Biochemist: The target is PurS, a subunit of phosphoribosylformylglycinamidine synthase from Chloroflexota: MTRKDGKTKGQEPGKKEKGQKAKHEQGAEAPREFLARVYVSLKPTVNDPEGLAIANALGSLGFGTVQGVRSGKYFQVRLAAEDAKAAAEQVDQMCSRLLANPVIETYEFELEKAR

The starting design is a 66-residue minibinder: SRYEISPDGDHVRGRPQSTMAQQYAGMSDEEIIEARNVRADAYGYSPEERKYNLDEAREHIRKRNQ

Folding the sequences together gives this model.
Amino acid sequence: MTRKDGKTKGQEPGKKEKGQKAKHEQGAEAPREFLARVYVSLKPTVNDPEGLAIANALGSLGFGTVQGVRSGKYFQVRLAAEDAKAAAEQVDQMCSRLLANPVIETYEFELEKAR
Amino acid sequence: SRYEISPDGDHVRGRPQSTMAQQYAGMSDEEIIEARNVRADAYGYSPEERKYNLDEAREHIRKRNQ
Repeated sequence: MTRKDGKTKGQEPGKKEKGQKAKHEQGAEAPREFLARVYVSLKPTVNDPEGLAIANALGSLGFGTVQGVRSGKYFQVRLAAEDAKAAAEQVDQMCSRLLANPVIETYEFELEKAR
Repeated sequence: SRYEISPDGDHVRGRPQSTMAQQYAGMSDEEIIEARNVRADAYGYSPEERKYNLDEAREHIRKRNQ
């Protein structure tokens, strides 16, 4: 997996000190699970025929205050990572490499530690 | 920075990435082209869609290398 900067910019807590493994209560560092919520939208200048059709349909249904509709994509991505920073870096690359089309779309994500 | 991490480390809020330059920051020219082709295959792009999307990415690459 290629990182954007080619390096880890964040140094993480000293939980990576694995020199002695007699410490049962602190020596295990399990991967953490995260849920990423990814929101992909069309850039403002891009035509959106689906959004237009939906806006017209809403007007026909009586929602006369609708001034416009923009369609988009929503993804939920479950992943394992060492910490939130590593998870965010991976999700950001998923977005830029696949989930969003940079020619016509913008993206934003949030993530949280899964239970 | 591209995202904010909560003090307890349990939540991240990413900043919007709006431009192609922002989205492709840190990717080589070759990585950009590969990603475009992977996307085209995954989404089943027609030849016309593939060409349009590749041409836009190549134009971005050309501009940023000036």

Where does it sit?

Structural biologist: Its second strand and flanking loops pair with the target's backbone from Y107 to K113. Its helices gather around the target's R97 and the following loop, L98 to I104. All structures and binding changes here are computed predictions, not laboratory measurements.

Biochemist: The first round combines I5V in the binder's first strand with M20R in its first helix. What happens?

Structural biologist: Predicted affinity falls, so the starting design remains the current lead. I5 rests against the target's K85, and M20 against its P102 and V103. The variant cannot be placed reliably. A charged arginine may suit that nonpolar patch poorly, but the shorter valine could also contribute.

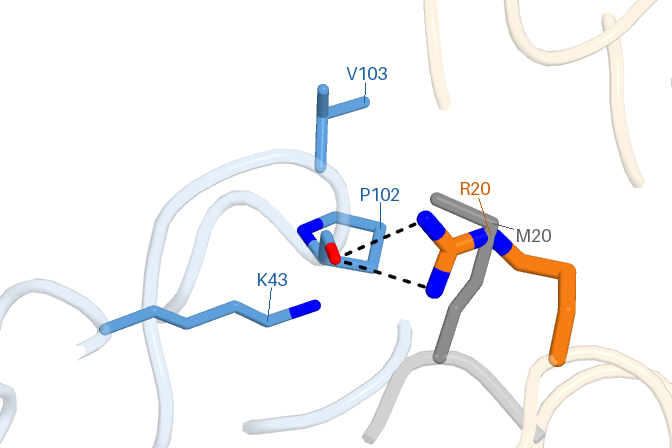
M20R near the target's K43, P102 and V103, with the old side chain gray, the new one orange and target residues blue. Only one of the repeated predictions is pictured each time, with dashes for its possible hydrogen bonds; the description keeps to bonds found in a majority of the models.

Biochemist: What about S18D in a loop, together with N53F in the third helix?

Structural biologist: Predicted affinity rises, and both mutations carry forward. Position 53 trades a hydrogen bond to the target's N101 for packing against its V103, a natural partner for phenylalanine. S18 lay against the target's T106, which D18 only grazes. Elsewhere, the binder's R36 loses its hydrogen bond to N101. The binder's R39 gains hydrogen bonds to the target's backbone at S96 and R97, and leaves behind both the like charge of K73 and a salt bridge with E105. This round cannot divide the credit.

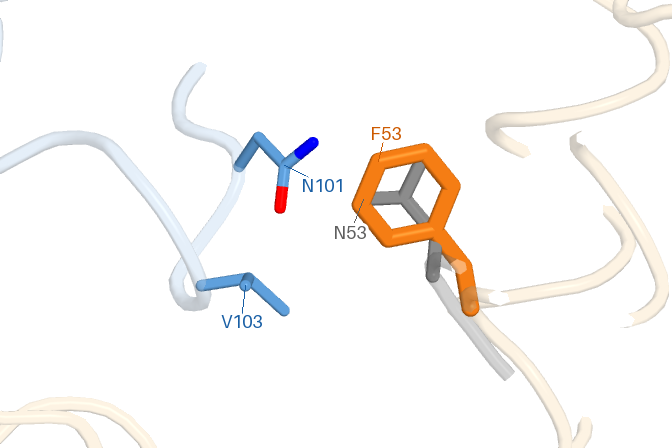
N53F beside the target's N101 and V103.

Biochemist: How does A21D in the first helix fare?

Structural biologist: Predicted affinity falls sharply, and alanine stays. A21 has no steady contact with the target, and the variant's placement is uncertain, so the contacts don't explain the loss.

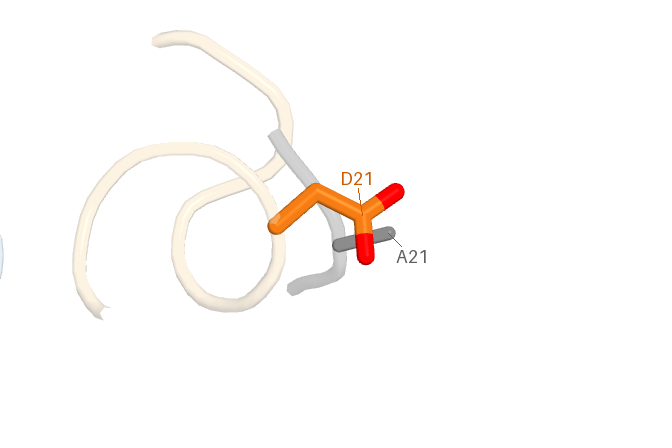
A21D laid onto the earlier design's pose, with no target residue close enough to draw.

Biochemist: And R36I in the second helix?

Structural biologist: It brings a large rise in predicted affinity and becomes the current lead. By now R36 only brushes the target's P102 and V103, and I36 has no lasting contact at all. However, the binder's F53 gains packing against the target's N101 and I104, while the binder's E31 loses its packing against R97. Removing a long, charged side chain with no good partner may let the target's loop settle against F53.

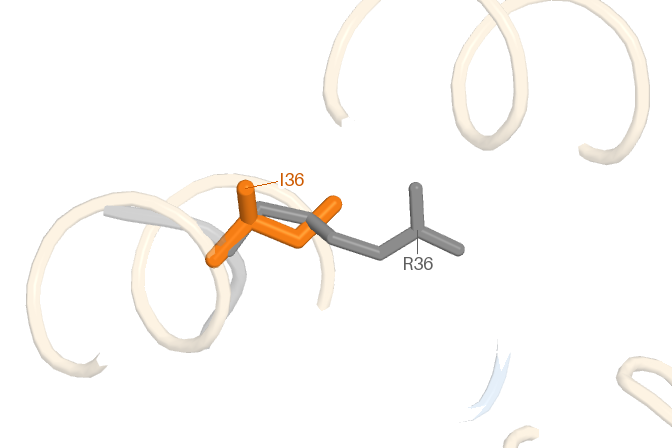
R36I, with the old binder laid onto the new pose and no target residue close enough to draw.

Biochemist: What does A35E do, right next door?

Structural biologist: Predicted affinity falls a long way, so the mutation is dropped. A35 sits against the target's R97. Glutamate might seem a good match for arginine, but no dependable arrangement emerges. The spot may only have room for something small, and the binder's E31 already supplies R97 with an opposite charge.

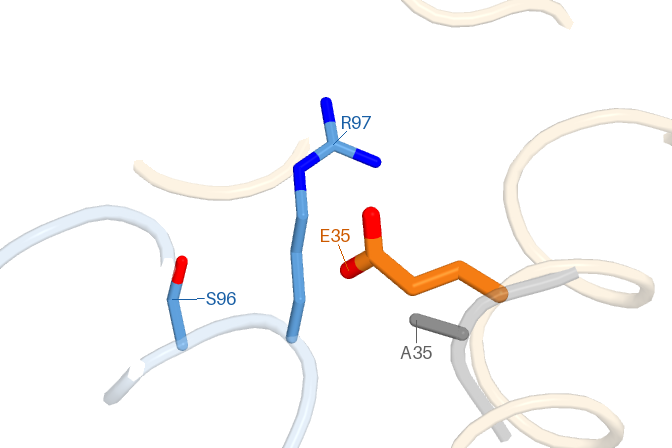
A35E laid onto the earlier design's pose, near the target's S96 and R97.

Biochemist: A21D comes up again, now on the design carrying I36. What is the result?

Structural biologist: Predicted affinity is about unchanged, and the current lead keeps alanine. Neither residue makes steady contact with the target, though the binder's M27 gains packing against the target's S96. The same mutation was very costly earlier, so its effect depends on the surrounding design. Perhaps the improved interface tolerates more.

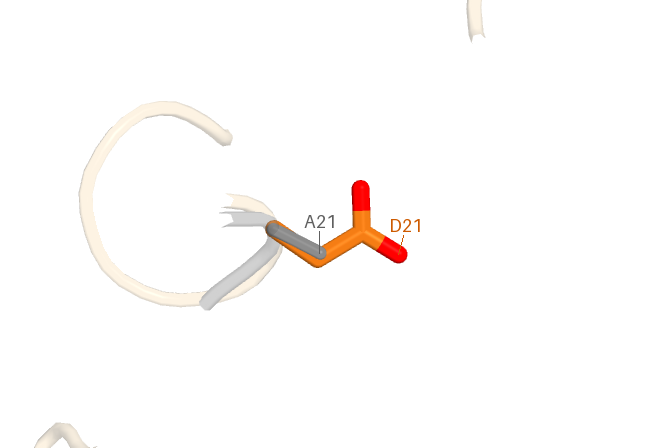
A21D, with no target residue near enough to be shown.

Biochemist: Next, V12I in the second strand and E31Q in the second helix?

Structural biologist: Together they make predicted affinity fall, and neither is kept. Like valine, I12 touches the target's A84, A88 and L111 and pairs with the backbone of L111. Neutral Q31, however, loses the salt bridge to the target's R97. That is a plausible cause, but contacts shift along the strands too: the binder's H11 gains a hydrogen bond to the target's E112, while its D10 loses one to K113. Either mutation could be responsible.

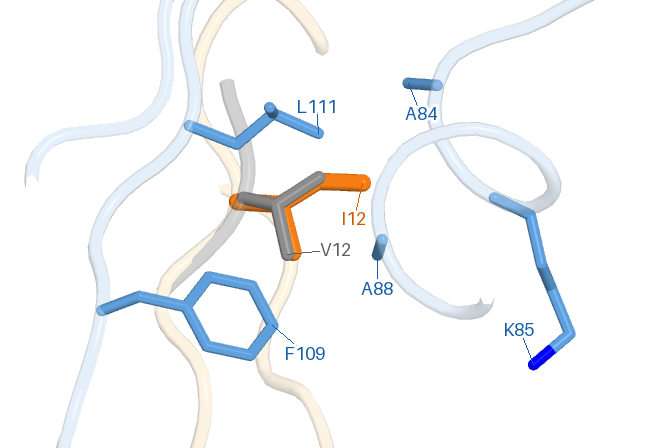
V12I among the target's A84, K85, A88, F109 and L111.

Biochemist: What comes of P16I, in the loop after that strand?

Structural biologist: A steep fall in predicted affinity, so proline stays. P16 lies against the target's E108. I16 instead takes over the packing and backbone hydrogen bond that the binder's Q17 made with the target's Y107. The binder's Q23 also loses its hydrogen bond to the target's E105 backbone. Isoleucine has the backbone NH that proline lacks, and more freedom to move, which may let the pairing slip by a residue.

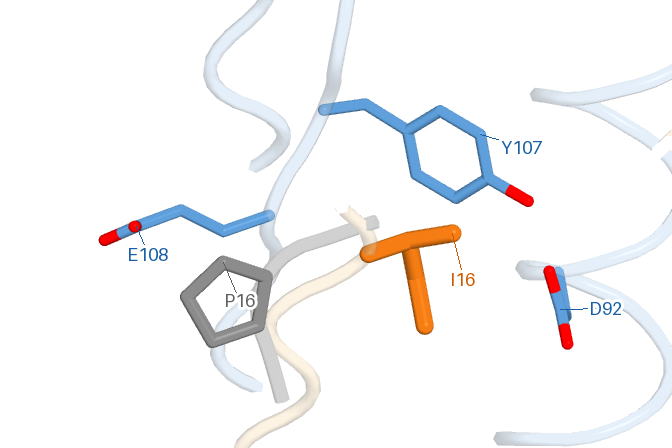
P16I with the target's D92, Y107 and E108.

Biochemist: And D18S, which restores the starting residue?

Structural biologist: Predicted affinity holds about level, and D18 remains. Either side chain only skims the target's K43, E105 and T106. This suggests that N53F drove the gain in the second round, although position 36 has changed since then.

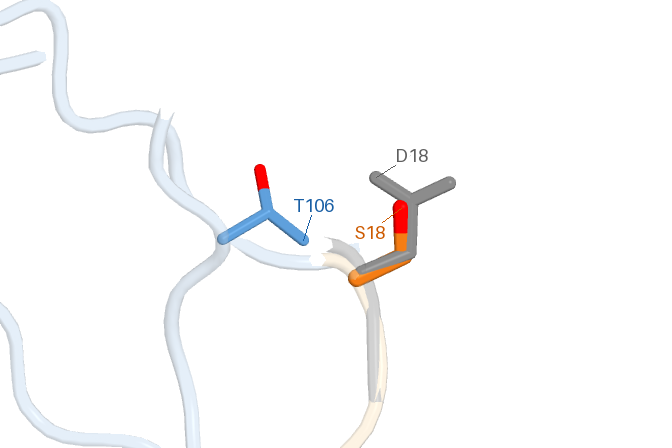
D18S beside the target's T106.

Biochemist: Back in that loop, how does P16V do?

Structural biologist: Predicted affinity falls, though less than with isoleucine, and proline is retained. V16 still rests on the target's E108, so lost contacts don't account for it. With both replacements doing worse, I infer that proline's ring helps hold the loop in a useful shape.

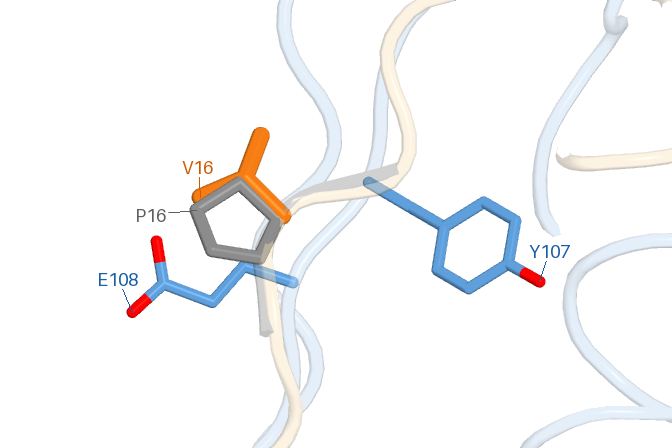
P16V next to the target's Y107 and E108.

Biochemist: What about Q23F in the first helix with F53H in the third?

Structural biologist: Predicted affinity falls heavily, and both are discarded. Q23 fits against the target's P102 and Y107 and hydrogen-bonds to its E105 backbone, a bond phenylalanine's side chain cannot make. F53 covers the target's N101, V103 and I104, where histidine would be smaller and more polar. The variant has no trustworthy placement, and either change could hurt.

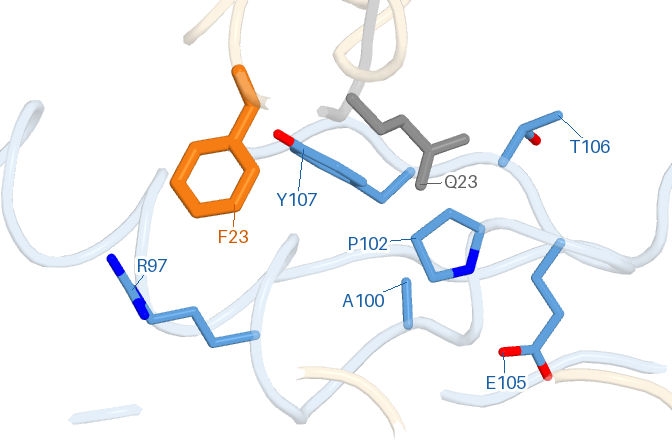
Q23F laid onto the earlier design's pose, among the target's R97, A100, P102, E105, T106 and Y107.

Biochemist: How about D10L, in the loop between the strands?

Structural biologist: Here predicted affinity falls, so aspartate stays. Both residues lean on the target's K113 and share a backbone hydrogen bond with it, leaving the result unexplained by contacts. Aspartate often suits tight turns, so the cost may lie in the binder's own shape.

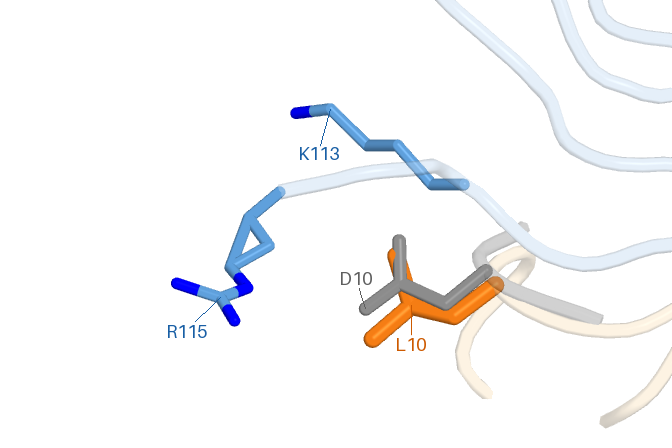
D10L near the target's K113 and R115.

Biochemist: And Y3F in the first strand?

Structural biologist: Predicted affinity hardly moves, and the current lead keeps tyrosine. Y3 touches the target's A88, while F3 also reaches its E89, D92 and F109. Meanwhile, the binder's I5 loses contact with the target's K85. The hydroxyl appears dispensable, and the wider packing brings no clear advantage.

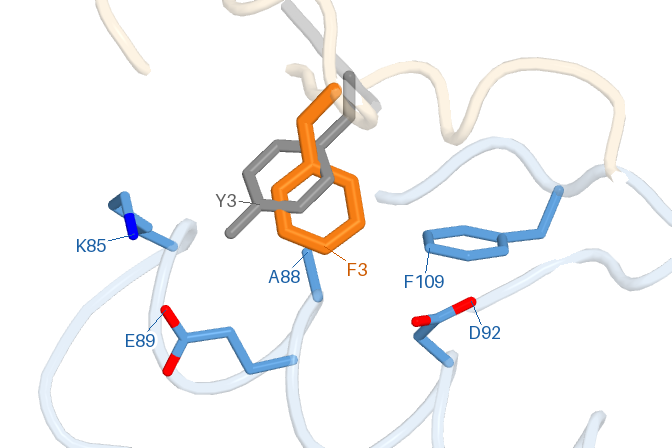
Y3F with the target's K85, A88, E89, D92 and F109.

Biochemist: What follows from E31L and Y43T, both in the second helix?

Structural biologist: There is a large fall in predicted affinity, and neither carries forward. Leucine cannot reproduce E31's salt bridge with the target's R97. The binder's Y43 makes only glancing contact with the target's K73, F75, L98 and L99, but threonine is much shorter and less suited to a helix. Where the variant sits is unclear. Both rounds that remove E31's charge do worse, which is suggestive, though neither isolates it.

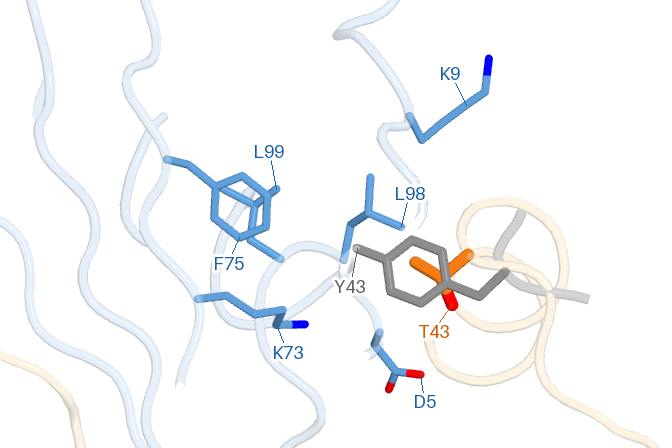
Y43T laid onto the earlier design's pose, with the target's D5, K9, K73, F75, L98 and L99.

Biochemist: And G9S between the strands, paired with F53L in the third helix?

Structural biologist: Predicted affinity falls steeply, leaving the current lead in place. G9 scarcely meets the target's F34 and A84, but glycine can adopt turn geometries that serine finds difficult. Leucine remains hydrophobic, yet lacks the broad ring F53 lays across the target's N101, V103 and I104. With no reliable model of the bound variant, both explanations stay open.

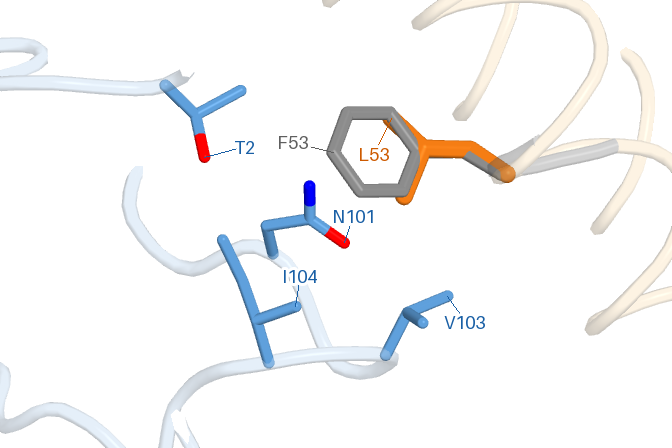
F53L laid onto the earlier design's pose, near the target's T2, N101, V103 and I104.

Biochemist: What do I36Q and R39Q do in the second helix?

Structural biologist: Predicted affinity rises, and both are kept. Q36 hydrogen-bonds to the target's N101, where isoleucine had no steady partner. Q39 preserves arginine's hydrogen bonds to the target's L98 and A100 backbone and its packing against N101, while giving up the bonds to S96 and R97 and the packing against L98. The binder's Y43 gains a hydrogen bond to the target's K73, and its F53 comes away from N101. Neutral amides may fit this loop well, satisfying polar groups without placing positive charge near the target's K73 and R97, but the gain belongs to the pair.

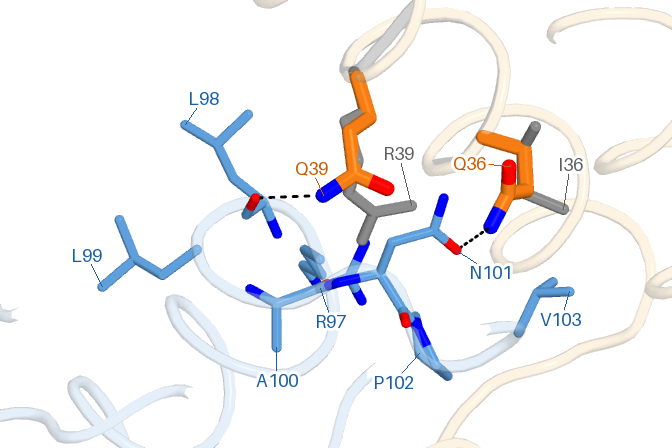
R39Q and I36Q beside the target's R97, L98, L99, A100, N101, P102 and V103.

Biochemist: Which design comes out best overall?

Structural biologist: That one, carrying S18D, R36Q, R39Q and N53F. Its predicted affinity is far above the starting design's, and its interface is modelled with confidence. Its sequence is: SRYEISPDGDHVRGRPQDTMAQQYAGMSDEEIIEAQNVQADAYGYSPEERKYFLDEAREHIRKRNQ

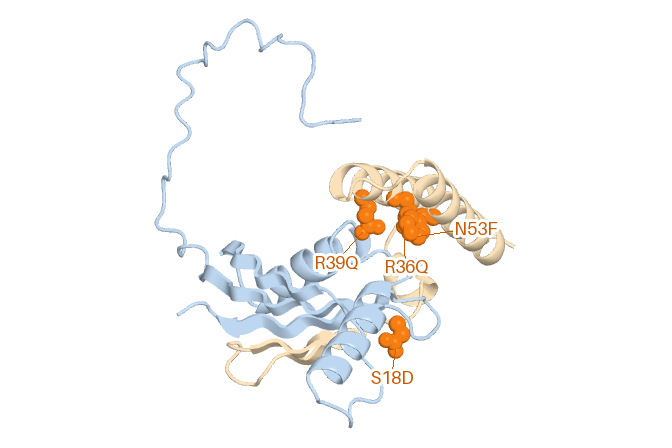
The whole final complex, with the target pale blue, the binder pale orange and side chains that differ from the start as orange spheres.

Biochemist: So what does this target want from a binder?

Structural biologist: The predictions favor backbone pairing from the binder's D10, V12, G14 and Q17 to the target's K113, L111, F109 and Y107, with proline at binder position 16. They favor nonpolar cover for the target's P102, V103 and I104, supplied by M20, Y24 and an aromatic F53. Glutamines at binder positions 23, 36 and 39 provide hydrogen bonds along that loop and just beyond it, while an acidic E31 and a small A35 meet the target's R97.

On the binder, single mutations argue against isoleucine or valine at 16, leucine at 10, glutamate at 35 and arginine at 36, and aspartate at 21 is risky in some backgrounds. Paired mutations caution, less firmly, against charging position 20, neutralizing 31, or replacing Q23 or F53. The predictions leave room for serine or aspartate at 18, and tyrosine or phenylalanine at 3.